An acidic protein surface broken by small nonpolar patches poses a chemical problem: a binder has to cover the patches while compensating the nearby carboxylates for any water they lose. The target here, a ubiquitin-like domain-containing protein from Agaricomycetidae, presented such a site, built mostly from loops and a short helix. All structures and binding outcomes below came from computational prediction, and none was measured.

Target sequence: MSQDEEDVKPKLNLTINYEGQTITVKVRANTSFTKIFQAAEKKFGKEPGTFKFRAEDQRLRPEQTPAEVGLEDGDQIDAYLEQLGGAL

Starting antibody Fv: VH: QVQLVQSGAEVKKPGASVKVSCKASGYLSELYDVNWMRQAPGQGLEWMGWIGRKGGATKYADKFQGRVTFTLDTSISTAYMELSRLRSDDTAVYYCARWLIVHNVLAYWGQGTLVTVSS VL: DVVMTQSPLSLPVTLGQPASISCRSSQSLVNDFGSSILHWYLQKPGQSPQLLIYKASKRASGVPDRFSGSGSGTDFTLKISRVEAEDVGVYYCMQSFQEPLTFGQGTKLEIK

Structure prediction before any mutation:
């Protein structure tokens, strides 16, 4: 595996859902969630850091990547507002 | 999509060691949490443990503790499993598989490596 | 260790007919979010296992919709609505709720 091959890898289409509204972001699998979260917050009109994000039962952390957590093309990320001190 | 390609079949004598390689390729070519399983002829699947990307963290199933070692060479996207002090009942097909954290599942498996231990 | 018990162990089926495979775990596989961490694999003759269903009911990418999974907790079922020749092989359930990861004994599906 060479570094040159990573430059041509196809991007993933990830669906981000907030309260039934969805957007699609197209990212490389090694893109940090920091960038993905910021893009989602901007598209939904939220200030940076406002959303929390989950894929299935897994809370996603900003320093992780889609590759690290095993997200695949077409997978969904759920955005939500964490209220009342995150009682989960 | 991840493809895992394993090294070829091996024939070993009792008491020897074997080292099986597992090379990741495809769009998720970075190695993350590689699990190892084996399947004796005509038998079911048995989990051997895993190796994580960060810090070389490892977990070995109790049955294999002390005989198996997992390593990674991230520069060539390759995981290794070495099993020592081989016995005839170690004859099996050995598989590597990629763990997907979000889905809690071993989603991509290598093609398998037959290790035959015989006198 | 979580014991996974499959039935039947041998399943002869006529082409085009439905098939059903049961898997039972010795303890609940439900996590704190209500997901059952139980998966189904098909090992076709001479091949490695391939994922069919994960988390009891979710089809893996590329898996035909004639495959479905159901159940929760300790009792799970894999169904094939219309068996095709390419479905021949051994089906395994597997839990990854806790270590060690454990597999059922396998169900060999054959065309009769």
């Amino acid at each position: 595996m060479s570094q040159d091959e990573e430059d041509v890898k196809p991007k993933l289409n990830l669906t981000i859902n907030y309260e039934g509204q969805t957007i699609t972001v197209k990212v490389r699998a090694n893109t940090s969630f920091t960038k993905i979260f910021q893009a989602a917050e901007k598209k939904f009109g939220k200030e940076p850091g406002t959303f929390k994000f989950r894929a299935e039962d897994q809370r996603l952390r900003p320093e992780q990547t889609p590759a690290e957590v095993g997200l695949e093309d077409g997978d969904q990320i759920d955005a939500y507002l964490e209220q009342l001190g995150g009682a989960l | 999509q991840v493809q895992l390609v394993q090294s070829g079949a091996e024939v070993k004598k009792p008491g020897a060691s074997v080292k099986v390689s597992c090379k990741a390729s495809g769009y998720l070519s970075e190695l993350y949490d590689v699990n190892w399983m084996r399947q004796a002829p005509g038998q079911g699947l048995e989990w051997m443990g895993w190796i994580g990307r960060k810090g070389g963290a490892t977990k070995y199933a109790d049955k294999f503790q002390g005989r198996v070692t997992f390593t990674l060479d991230t520069s060539i996207s390759t995981a290794y499993m070495e099993l020592s002090r081989l016995r005839s009942d170690d004859t099996a097909v050995y598989y590597c598989a990629r763990w997907l954290i979000v889905h809690n599942v071993l989603a991509y498996w290598g093609q398998g490596t037959l290790v035959t231990v015989s006198s | 260790d979580v014991v996974m018990t499959q039935s039947p162990l041998s399943l002869p089926v006529t082409l085009g007919q439905p098939a059903s495979i049961s898997c039972r775990s010795s303890q609940s596989l439900v996590n704190d979010f209500g997901s059952s961490i139980l998966h189904w694999y098909l090992q076709k003759p001479g091949q490695s296992p391939q994922l069919l269903i994960y988390k009891a009911s979710k089809r893996a990418s590329g898996v035909p919709d004639r495959f479905s999974g159901s159940g929760s907790g300790t009792d799970f079922t894999l169904k094939i609505s219309r068996v095709e020749a390419e479905d021949v092989g051994v089906y395994y359930c597997m839990q990854s709720f806790q270590e060690p990861l454990t597999f059922g004994q396998g169900t060999k599906l054959e065309i009769k």

HC and LC mark the antibody's heavy and light chains, and residues without either label belong to the target. Numbering is sequential along each chain. At the start, CDR-H3 lay against Val69 and Gly70, CDR-H1 reached from Pro10 to Glu68, and the light chain faced Glu56 and Asp57. Each mutant was built on and compared with the reference, the best design so far.

## Mutant 1: HC Ile101Leu

HC Ile101, in CDR-H3, rested against Gln58 and Val69 and shared a backbone hydrogen bond with Val69. Leucine was predicted to strengthen binding, and this mutant became the reference. It kept those contacts, while HC Lys54 gained a salt bridge to Glu68 and LC Tyr54 lost its hydrogen bond to Glu56. Moving the side chain's branch may have let the loop settle differently.

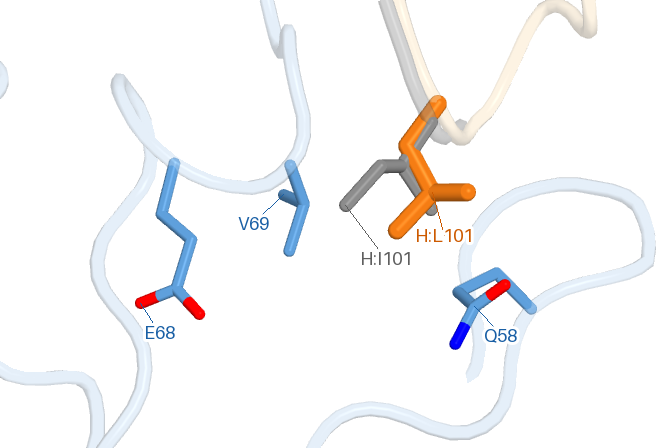
HC Ile101Leu, with the old side chain gray, the new one orange, and target Gln58, Glu68 and Val69 blue. Dashes in these pictures mark polar contacts in a single prediction; the text follows the consensus of the predictions, so the two can differ.

## Mutant 2: HC Tyr27Asp

In CDR-H1, HC Tyr27 covered Ala29, Gly70 and Leu71, hydrogen bonding to the backbone of the last two. Aspartate was expected to reduce affinity. It reached only Pro10, probably because a short carboxylate could not replace a ring on this nonpolar patch.

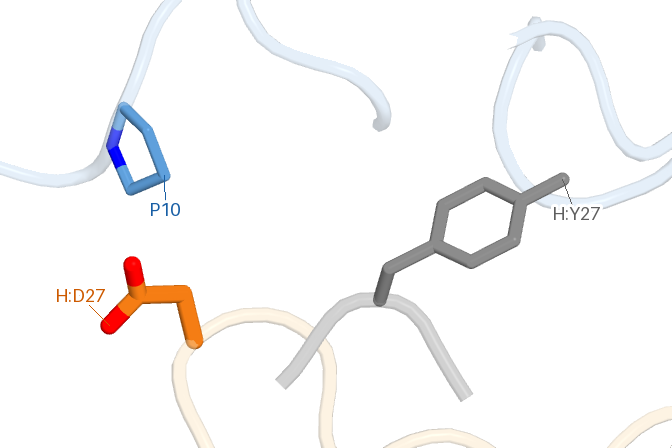
HC Tyr27Asp near target Pro10, with the old binder overlaid on the new pose.

## Mutant 3: LC Phe33Asn

LC Phe33, in CDR-L1, lay against Asp57. Replacing it was predicted to be harmful, although asparagine kept the contact and added hydrogen bonds to the side chain and backbone of Asp57. Such bonds must compete with water, and may have been worth less than the ring's broad surface.

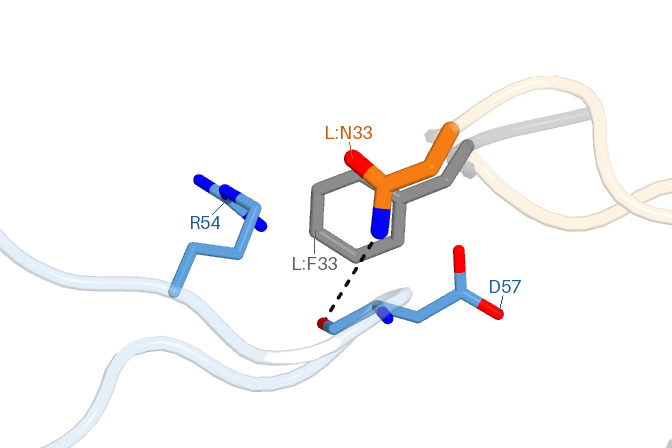
LC Phe33Asn beside target Arg54 and Asp57.

## Mutant 4: HC Tyr27Leu and HC Ser29Thr

HC Tyr27 occupied the patch around Leu71, and nearby HC Ser29 hydrogen bonded to Lys9. Together the edits were predicted to weaken binding greatly. Leucine met only Pro10, and threonine merely grazed Lys9. Hydrophobicity alone seemed insufficient at HC position 27, though either edit could have contributed.

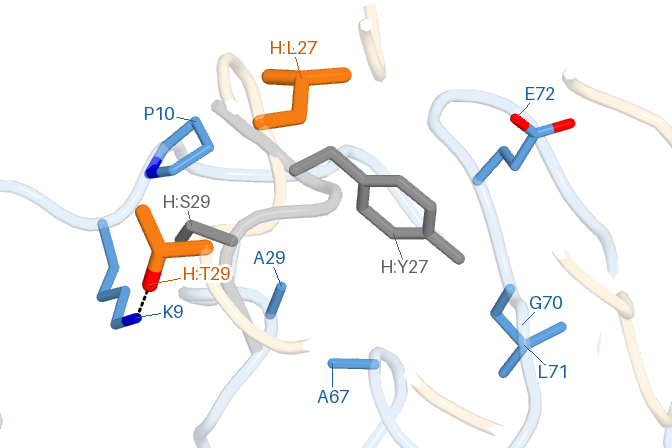
HC Tyr27Leu and HC Ser29Thr with target Lys9, Pro10, Ala29, Gly70 and Leu71.

## Mutant 5: HC Ser29Gly and HC Leu101Phe

HC Ser29 bonded to Lys9, while HC Leu101 touched Gln58 and Val69. Lower affinity was expected for this pair. Glycine let go of Lys9, and phenylalanine kept the packing but lost the backbone bond to Val69, perhaps because its bulk displaced the loop.

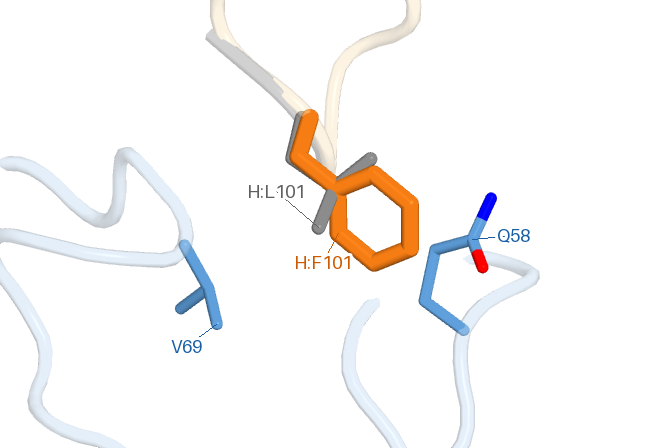
HC Leu101Phe beside target Gln58 and Val69.

## Mutant 6: HC Gly52Val, HC Leu101Ile and HC His103Lys

HC Gly52, in CDR-H2, had no lasting target contact, HC Leu101 lay on Gln58 and Val69, and HC His103, in CDR-H3, hydrogen bonded to Glu56 and Asp75. The combination was expected to enhance affinity and became the reference.

Lysine formed salt bridges with Glu72 and Asp75, isoleucine kept leucine's contacts, and valine stayed off the target. LC Tyr54 also engaged Glu56 again. A full positive charge between two carboxylates was a plausible source of the gain, but the lysine was never tested alone.

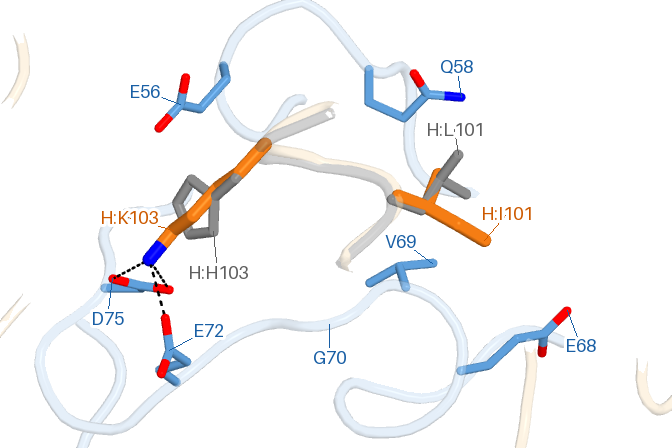
HC Leu101Ile and HC His103Lys with target Glu56, Gln58, Val69, Glu72 and Asp75.

## Mutant 7: HC Ile101Leu, HC Lys103His and LC Phe33Tyr

HC Ile101 touched Gln58 and Val69, HC Lys103 paired with Glu72 and Asp75, and LC Phe33 covered Asp57. Changing all three was predicted to be very harmful. Leucine and tyrosine preserved their predecessors' contacts, whereas histidine traded the salt bridges for hydrogen bonds to Glu56 and Asp75. Since leucine had been favored in mutant 1, suspicion fell on the lost charge, although tyrosine was not cleared.

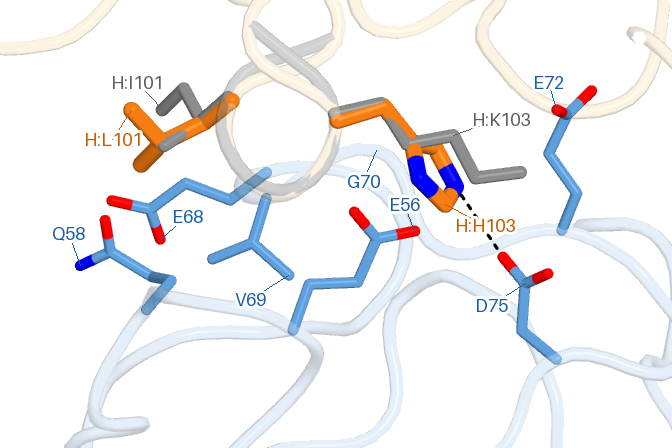
HC Ile101Leu and HC Lys103His with target Glu56, Val69, Glu72 and Asp75.

## Mutant 8: HC Leu100Gln

HC Leu100, in CDR-H3, sat over Gly70 and Glu72. Glutamine was predicted to weaken binding sharply. It stayed on Gly70 and hydrogen bonded to its backbone, but left Glu72. The new bond probably did not repay the cost of stripping water from an amide.

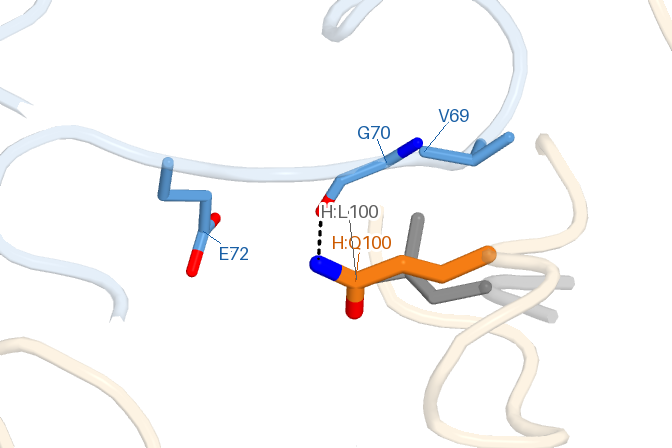
HC Leu100Gln beside target Val69, Gly70 and Glu72.

## Mutant 9: HC Val102Ile

HC Val102, in CDR-H3, nestled among Ala55, Gln58, Val69 and Leu71, with its own backbone bond to Val69. One extra carbon was expected to reduce affinity. Isoleucine kept the bond but exchanged Ala55 for Glu56 and Gly70, and HC Ile101 lost Gln58, suggesting a niche with little spare room.

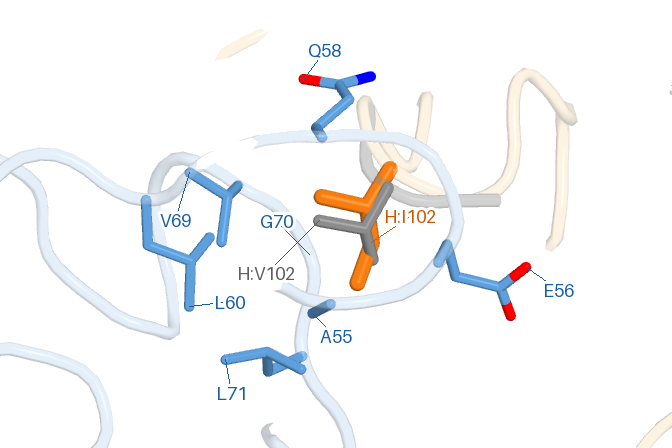
HC Val102Ile among target Ala55, Glu56, Gln58, Val69, Gly70 and Leu71.

## Mutant 10: HC Tyr32Gln and HC Val102Trp

HC Tyr32, in CDR-H1, leaned on the helix at Ala67 and Glu68, and HC Val102 filled its niche beside Val69. The predicted loss of affinity was large. The complex could not be modelled reliably, so the new contacts were unknown. Tryptophan may have been too big, with removal of the tyrosine possibly adding to the cost.

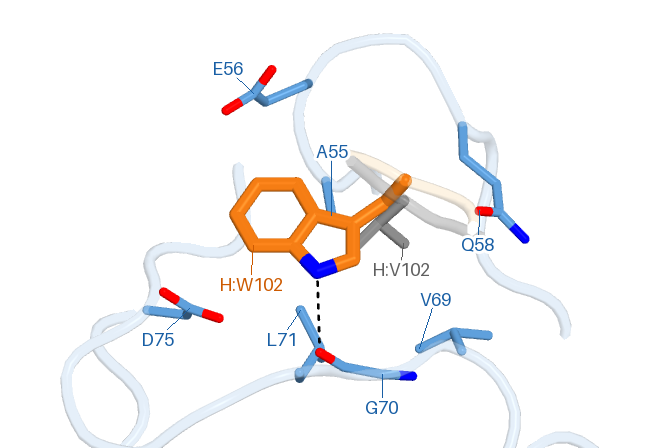
HC Val102Trp with target Ala55, Gln58, Val69 and Leu71.

## Mutant 11: HC Leu100Arg

This edit put a positive charge where HC Leu100 covered Gly70 and Glu72. It was predicted to be strongly harmful. Arginine retained both contacts, bonded to the Gly70 backbone and formed salt bridges with Glu72 and Asp75. However, the pose shifted and HC Lys103 lost those same bridges, so arginine apparently competed for partners that were already satisfied.

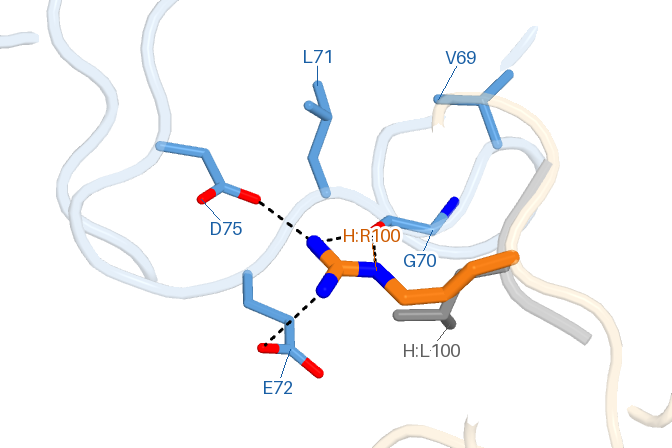
HC Leu100Arg beside target Gly70, Glu72 and Asp75.

## Mutant 12: HC Trp99Leu and HC Asn104Ser

Neither of these CDR-H3 residues touched the target consistently. Shrinking both was predicted to be helpful, and the pair was carried forward as the reference. The replacements also made no lasting contact, but HC Tyr27 gained packing against Ala29, Ala67 and Gly70. An indirect effect on loop shape was possible, yet the same gains had appeared in mutants 8 and 11, so contacts alone did not explain the result.

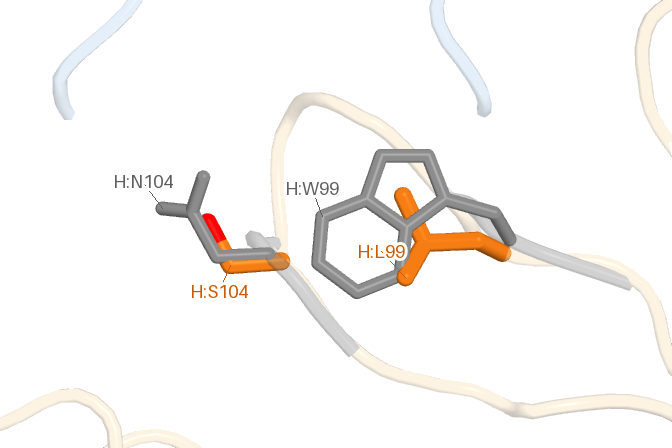
HC Trp99Leu and HC Asn104Ser, with no target residue near enough to draw.

## Mutant 13: HC Tyr27Trp

HC Tyr27 now lay across Ala29, Ala67, Gly70 and Leu71 and hydrogen bonded to the Leu71 backbone. Tryptophan was predicted to weaken binding. It only brushed the surface and lost the bond, which suggested that tyrosine's size and hydroxyl mattered beyond its aromatic character.

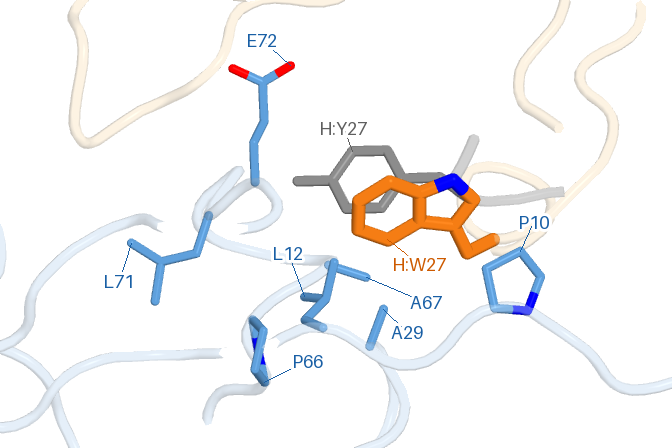
HC Tyr27Trp near target Leu12, Ala29, Ala67, Leu71 and Glu72.

## Mutant 14: HC Tyr27Lys

The same tyrosine, on its patch around Leu71, was next replaced by lysine. Affinity was expected to fall steeply. Like aspartate and leucine, lysine contacted only Pro10. Despite the acidity of the wider site, a flexible cation seemed ill suited to this corner.

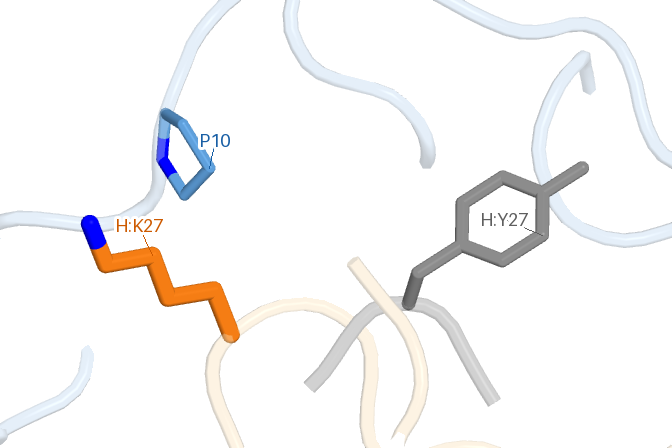
HC Tyr27Lys near target Pro10, with the old binder overlaid on the new pose.

## Mutant 15: HC Tyr32Met and HC Ile101Asn

HC Tyr32 touched Ala67 and Glu68, and HC Ile101 touched Gln58 and Val69. The edits were predicted to weaken binding severely. Methionine lost Ala67, and asparagine lost Gln58 while adding a bond to the Glu68 backbone. HC Arg98 lost its own bond to that backbone, and HC Tyr27 stopped packing against Gly70 and Leu71, so the disturbance appeared to spread around the helix.

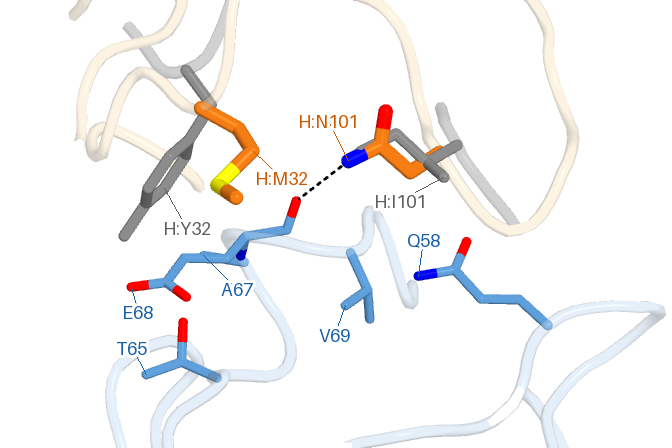
HC Tyr32Met and HC Ile101Asn with target Gln58, Ala67, Glu68 and Val69.

## Mutant 16: LC Glu99Leu and LC Leu101Tyr

Both residues sat in CDR-L3 without stable target contacts. Replacing them was expected to reduce affinity greatly. The new side chains also stayed off the target, while HC Val102 lost contact with Glu56 and Leu71. CDR-L3 may have supported CDR-H3 from behind, but no direct contact accounted for the result.

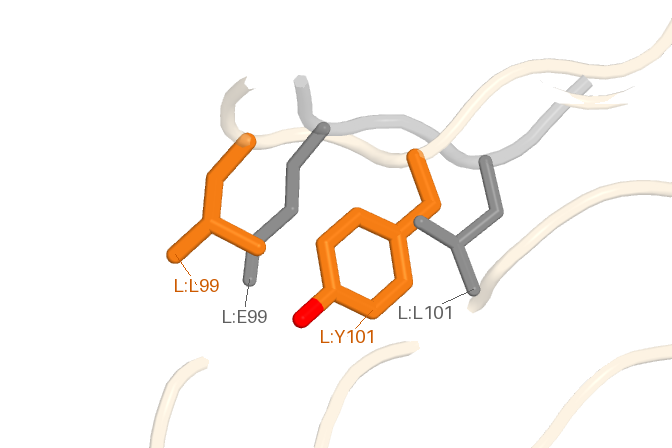
LC Glu99Leu and LC Leu101Tyr, with no target residue near enough to draw.

## Mutant 17: HC Tyr32Lys and LC Phe33Lys

HC Tyr32 covered Ala67 and Glu68, and LC Phe33 covered Asp57. Two lysines were predicted to be very harmful. HC Lys32 formed a salt bridge with Glu68 but abandoned Ala67, and LC Lys33 stayed on Asp57 while approaching the positive Arg54. HC Tyr27 and HC Arg98 lost contacts too. Repulsion and poorer packing probably outweighed the new bridge.

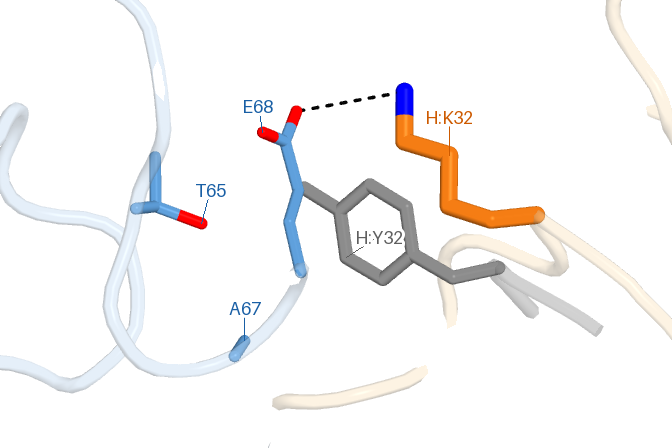
HC Tyr32Lys beside target Thr65, Ala67 and Glu68.

## What this target wants

Mutant 12 was the best design overall, predicted to bind far more strongly than the start, with a confidently modelled interface. It differed from the start by HC Gly52Val, HC Trp99Leu, HC His103Lys and HC Asn104Ser.

Final sequence: VH: QVQLVQSGAEVKKPGASVKVSCKASGYLSELYDVNWMRQAPGQGLEWMGWIVRKGGATKYADKFQGRVTFTLDTSISTAYMELSRLRSDDTAVYYCARLLIVKSVLAYWGQGTLVTVSS VL: DVVMTQSPLSLPVTLGQPASISCRSSQSLVNDFGSSILHWYLQKPGQSPQLLIYKASKRASGVPDRFSGSGSGTDFTLKISRVEAEDVGVYYCMQSFQEPLTFGQGTKLEIK

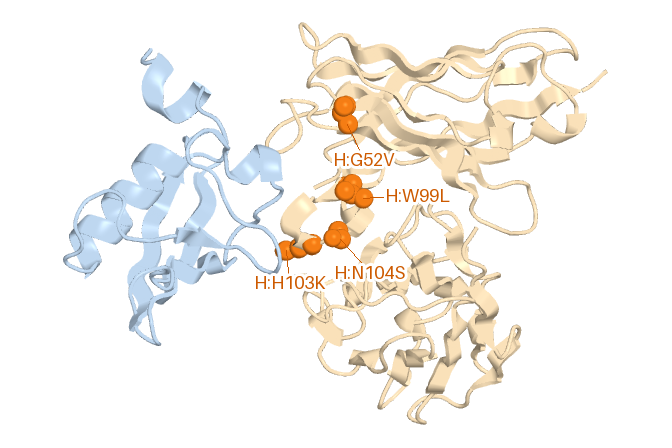
The final complex, with the target pale blue, the binder pale orange and side chains that differ from the start as orange spheres.

The predictions favored a compact aliphatic stretch in CDR-H3: HC Leu100 over Gly70, isoleucine or leucine at HC position 101, and the small HC Val102, with the last two bonded to the Val69 backbone. Rings flanked this core, with HC Tyr27 by Leu71, HC Tyr32 on the helix and LC Phe33 on Asp57.

The favored design gave its charges distinct jobs. HC Lys103 met Glu72 and Asp75, LC Lys55 and LC Lys58 served the Glu56 and Asp57 loop, and HC Glu30 met Lys9.

The predictions argued against enlarging the core residues, trading packed rings or HC Leu100 for polar groups, and placing cations near Arg54 or in competition with HC Lys103. They also urged care with loop residues away from the target, where edits moved predicted affinity in both directions.